# Shaping a nanobody against a nucleoside phosphorylase

The target was a pyrimidine/purine nucleoside phosphorylase from the Patescibacteria group, possibly a single domain of it.

Target sequence: MKHNIYSSGGVQNIEFTDNQSDKSVGVVDPGSYTFTTEREETVQCLTGSLEINNNQCLPGQKVVIPKGESFTISAKEASSYLCLYK

Starting nanobody: QVQLQESGGGLVQAGGSLRLTCALSERFLGKYVVGWFRQPPGKEREFVASLWTSGGITHYTDSVKGRFTISRDNAENTLYLQMNSLKTEDTAVYYCAAKESRFHVMIDDMDYWGQGTQVTVSS

The site consisted of target strands bearing Tyr6, Glu15, Phe35 and Tyr85, and neighbouring loops, including Thr36 to Arg39. The binder's CDR2 lay against that loop, while CDR3 reached across the strands. Numbering is sequential along each chain, not by an antibody scheme.

All structures and binding effects here are predictions, not measurements. Each binder mutant was made from, and compared with, the best design so far, called the template.

## 1. W52L

Binder Trp52 hydrogen-bonded to target Thr36 and lay against Thr36, Thr37 and Glu38. With W52L, predicted affinity fell sharply. No reliable pose emerged; leucine probably could not replace the indole's broad face and hydrogen bond.

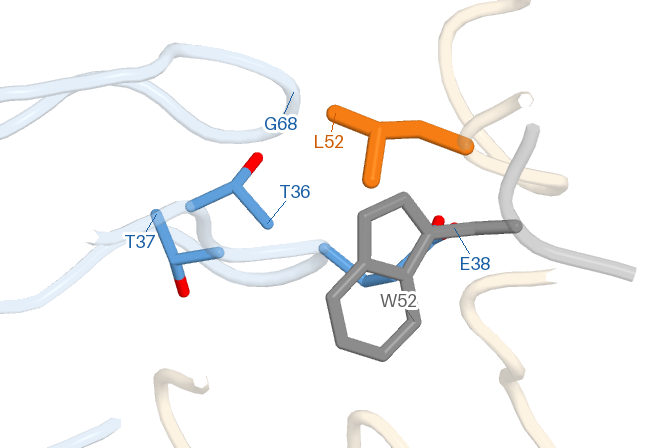
W52L beside target Thr36, Thr37 and Glu38, with the old side chain gray, the new one orange and target residues blue. Here and below, any dashes link polar atoms that lie close in one sampled model; some don't hold up in repeat predictions, and the text doesn't count them.

## 2. S101K

Binder Ser101 only grazed target Glu15. S101K was predicted to outperform the template, and was carried forward. Lysine formed a salt bridge with target Glu38, which apparently outweighed the loss of another between binder Arg102 and target Asp22.

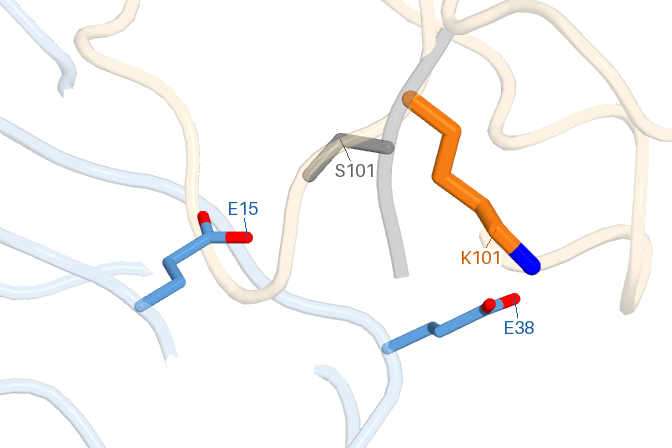
S101K with target Glu15 and Glu38.

## 3. R102Y/F103Q

Binder Arg102 touched target Lys2, Asn4 and Glu15, hydrogen-bonding to Asn4. Binder Phe103 rested against target Glu15, Asp22, Lys23 and Tyr85. The computed binding verdict was much worse. No dependable pose was found, and either mutation could have been responsible.

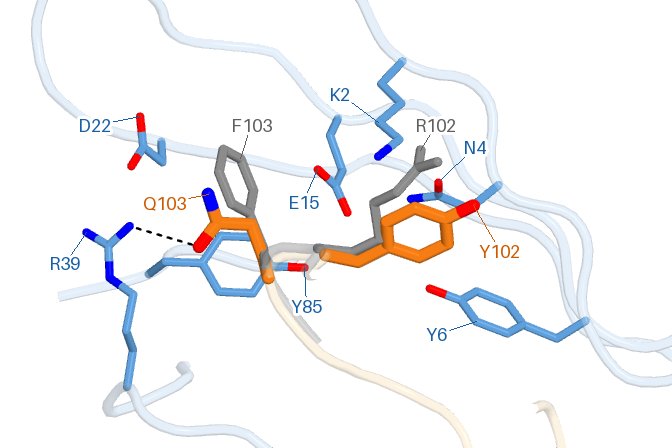
R102Y/F103Q with target Asn4, Glu15 and Tyr85.

## 4. R102M/F103Y

Binder Arg102 bonded to target Asn4 but sat near the like charge of Lys2; binder Phe103 touched target Tyr85. R102M/F103Y was expected to weaken binding. Methionine contacted target Asn4 and Tyr6 without that bond, while tyrosine added one to target Thr17. Binder His104 and Asp109 also lost packing, so the losses may have exceeded the gains.

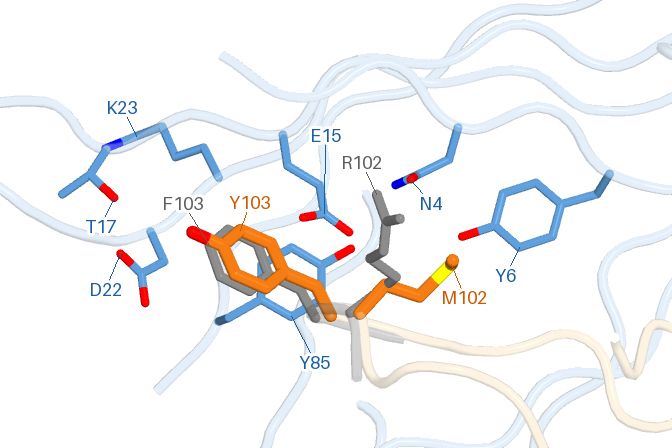
R102M/F103Y with target Asn4, Tyr6, Thr17 and Tyr85.

## 5. V34L/F103L

Binder Val34 made no steady target contact, whereas Phe103 lay among target Glu15, Asp22, Lys23 and Tyr85. With V34L/F103L, modelled affinity stayed about level, and the template was retained. Binder Leu103 kept the backbone bonds and most of the packing, suggesting that an aromatic ring was dispensable.

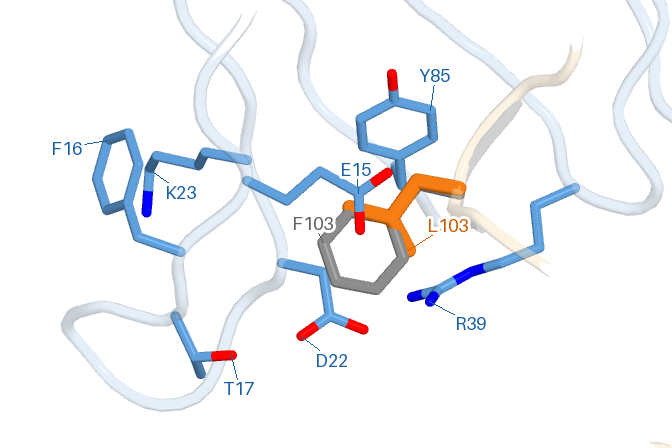
F103L with target Glu15, Asp22 and Tyr85.

## 6. G55V/K101A

Both binder residues engaged target Glu38, Gly55 by a backbone hydrogen bond and Lys101 by a salt bridge. The template remained the better predicted binder. Valine merely touched Glu38 and alanine made no steady contact, probably leaving the carboxylate short of polar partners.

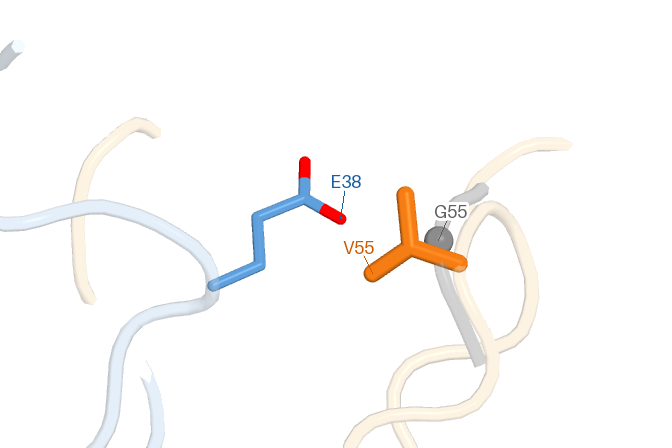
G55V with target Glu38.

## 7. S54G/I107D

Binder Ser54 hydrogen-bonded to target Glu38. Binder Ile107 paired backbones with target Thr34 and covered Thr34 and Thr36. Computed binding worsened greatly, with no trustworthy pose. Removing a hydroxyl and placing a charge at a packing position were both plausible causes.

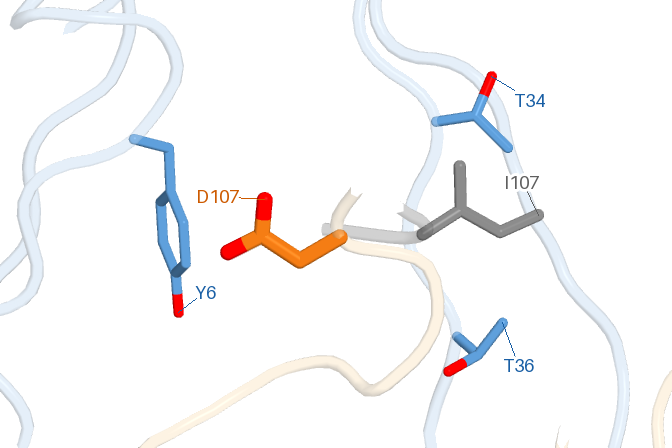
I107D laid onto the template's pose, with target Tyr6, Thr34 and Thr36.

## 8. M106I/D109E

Binder Met106 contacted target Tyr6, Ser7, Tyr33 and Phe35, and binder Asp109 also touched Tyr6. M106I/D109E was expected to leave binding much as it was, and was not kept. Isoleucine retained Tyr6 and Phe35, while glutamate hydrogen-bonded to Ser7. That gain perhaps offset losses, including binder Trp52's bond to target Thr36.

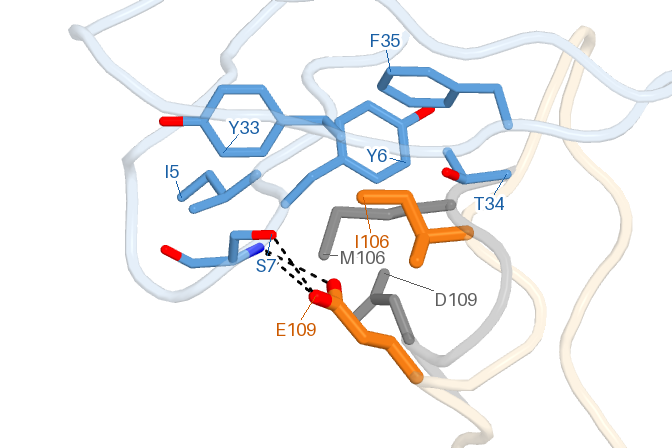
M106I/D109E with target Tyr6, Ser7 and Phe35.

## 9. R102Y/F103Y

Binder Arg102 and Phe103 both touched target Glu15, with the arginine also bonded to target Asn4. With R102Y/F103Y, predicted affinity dropped steeply, and the pose became uncertain. Mutant 4 differed only in having methionine at 102, so tyrosine seemed the poorer fit in this setting.

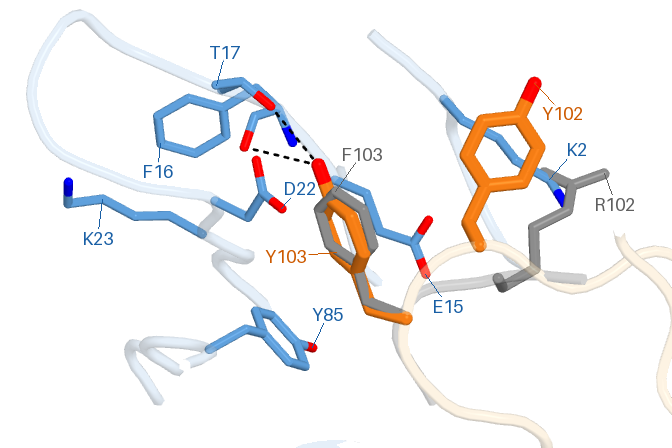
R102Y/F103Y with target Lys2, Glu15 and Tyr85.

## 10. M106L/M110Y

Binder Met106 lay against target Ser7 and the aromatic patch of Tyr6, Tyr33 and Phe35; binder Met110 had no steady contact. The mutant surpassed the template in predicted binding and replaced it. Leucine kept the aromatic contacts, tyrosine stayed off the target, and binder His59 gained a bond to target Thr37's backbone. The less flexible leucine may have suited the patch, but neither mutation was tested alone.

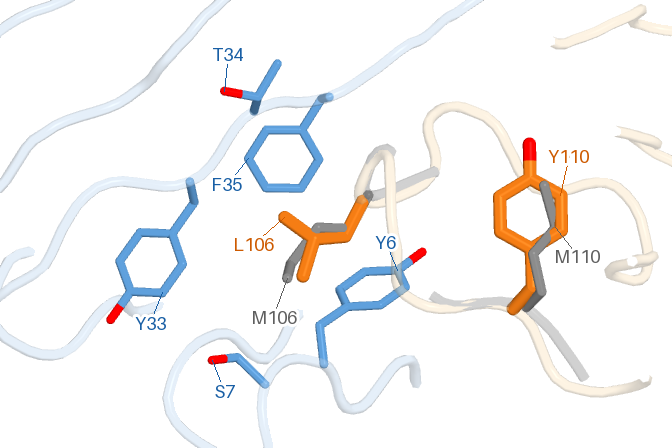
M106L/M110Y with target Tyr6, Tyr33 and Phe35.

## 11. F103K/H104I

Binder Phe103 and His104 both rested on target Tyr85, and the histidine hydrogen-bonded to target Asn13, Glu41 and Tyr85. The modelled binding verdict was far worse, with no credible pose. Isoleucine could not supply those bonds, and lysine may have replaced the ring's packing poorly despite the acids nearby.

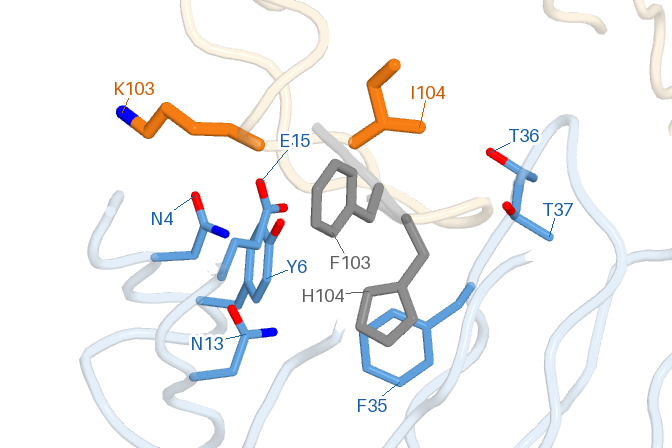
F103K/H104I laid onto the template's pose, with target Asn13, Glu15 and Phe35.

## 12. G55S/V105I

Binder Gly55 and Val105 used their backbones to bond to target Glu38 and Thr36, respectively. G55S/V105I was expected to improve binding, and became the template. Serine both hydrogen-bonded to Glu38 and packed against it, while isoleucine preserved the backbone pairing. Fuller engagement of Glu38 was a plausible reason, though isoleucine may also have contributed.

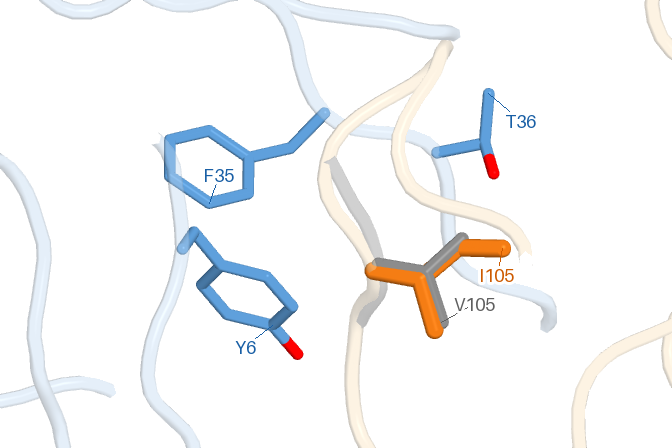
V105I with target Tyr6, Phe35 and Thr36.

## 13. W52S/R102Y

Binder Trp52 covered target Thr36 to Glu38, and binder Arg102 bonded to target Asn4. With W52S/R102Y, computed affinity fell heavily, and no pose could be trusted. Losing the indole probably mattered, as in mutant 1, and tyrosine may have added to the cost.

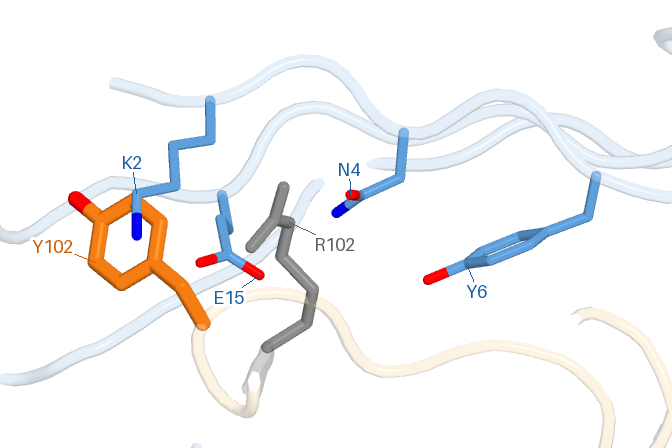
R102Y laid onto the template's pose, with target Lys2, Asn4 and Glu15.

## 14. R102Y/L106F

Binder Arg102 bonded to target Asn4, while binder Leu106 occupied the aromatic patch. The template was predicted to stay the better binder. Tyrosine kept arginine's packing partners but not its hydrogen bond. Phenylalanine left target Tyr33 and reached Asn4, Ile5 and Val11, and binder His104's backbone bond moved from target Tyr6 to Asn4. The rings may have displaced CDR3.

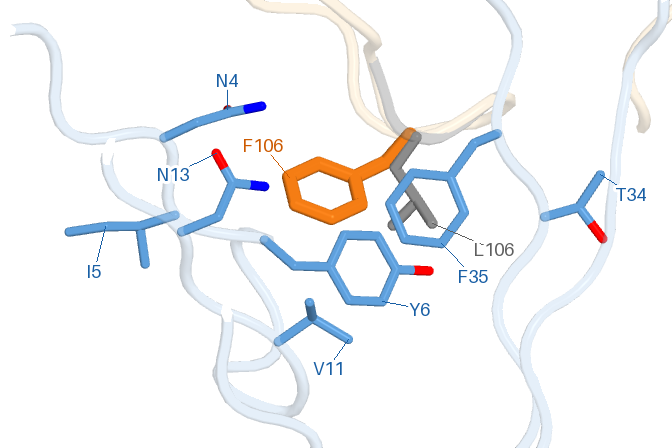
L106F with target Asn4, Tyr6, Val11 and Phe35.

## 15. I107M

Binder Ile107 lay across target Thr34 and Thr36. Predicted binding held roughly steady, so the template stayed. Methionine reproduced both the packing and the backbone bond to Thr34, suggesting tolerance for another nonpolar shape.

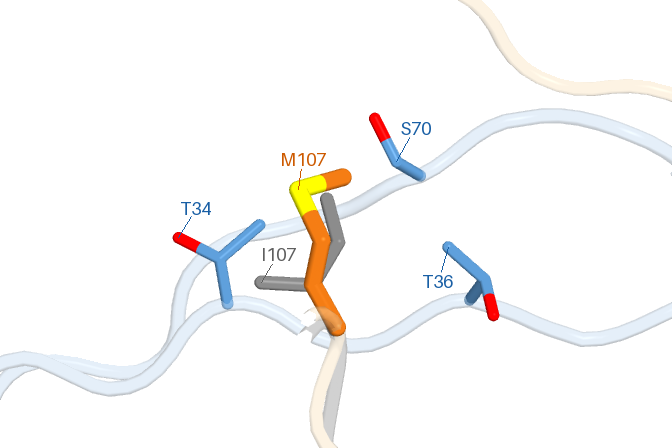
I107M with target Thr34, Thr36 and Ser70.

## 16. I57R

Binder Ile57 touched target Glu38 and Lys67. I57R was expected to leave binding essentially unchanged, and was not adopted. Arginine lay against target Glu38 and Gly68 without forming a salt bridge, perhaps explaining why its charge brought no advantage.

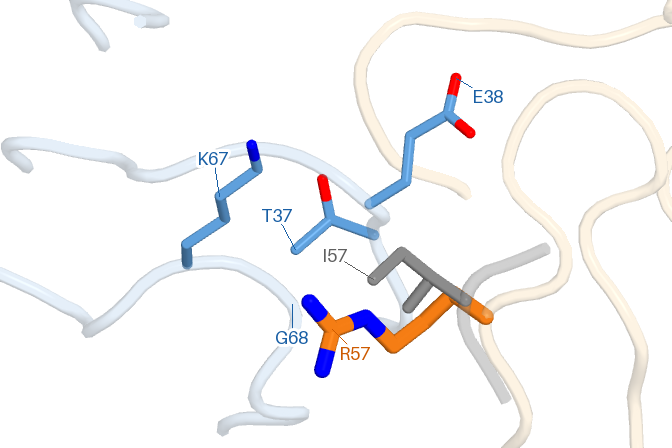
I57R with target Glu38, Lys67 and Gly68.

## 17. F103S/L106I

Binder Phe103 packed against target Glu15, Asp22, Lys23 and Tyr85, and binder Leu106 against the aromatic patch. With F103S/L106I, predicted affinity fell sharply. Serine hydrogen-bonded to Glu15 but packed only against Tyr85, whereas isoleucine still covered the patch. Lost bulk at 103 was the likelier cause, though it was not isolated.

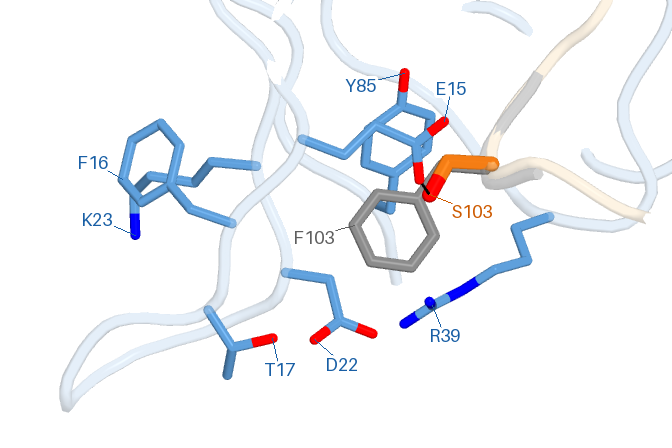
F103S with target Glu15, Asp22, Lys23 and Tyr85.

## What this target wants from a binder

The best design was mutant 12, carrying G55S/S101K/V105I/M106L/M110Y. It was predicted to bind far better than the start, with a confidently modelled interface.

Final sequence: QVQLQESGGGLVQAGGSLRLTCALSERFLGKYVVGWFRQPPGKEREFVASLWTSSGITHYTDSVKGRFTISRDNAENTLYLQMNSLKTEDTAVYYCAAKEKRFHILIDDYDYWGQGTQVTVSS

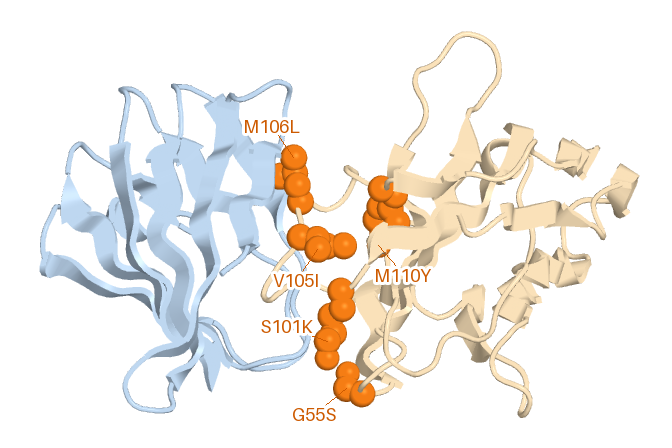
The final complex, with the target pale blue, the binder pale orange and side chains that differ from the start as orange spheres.

At the target's Thr36 to Glu38 loop, the predictions favored binder Trp52 as a broad cover, with Ser54, Ser55 and Lys101 offering hydroxyls and a positive charge to the glutamate.

Across the strands, they favored a bulky nonpolar residue at binder position 103, the hydrogen-bonding His104, and a medium aliphatic side chain such as leucine at 106. Nonpolar residues at binder positions 105 and 107 paired backbones with target Thr36 and Thr34. No mutant replacing binder Arg102 matched its template, despite the nearby target Lys2.

The predictions argued against shrinking binder Trp52 or stripping polar partners from target Glu38. They also disfavored binders with tyrosine at 102, small or polar residues at 103, isoleucine at 104, phenylalanine at 106 or aspartate at 107, although those warnings came from paired mutations.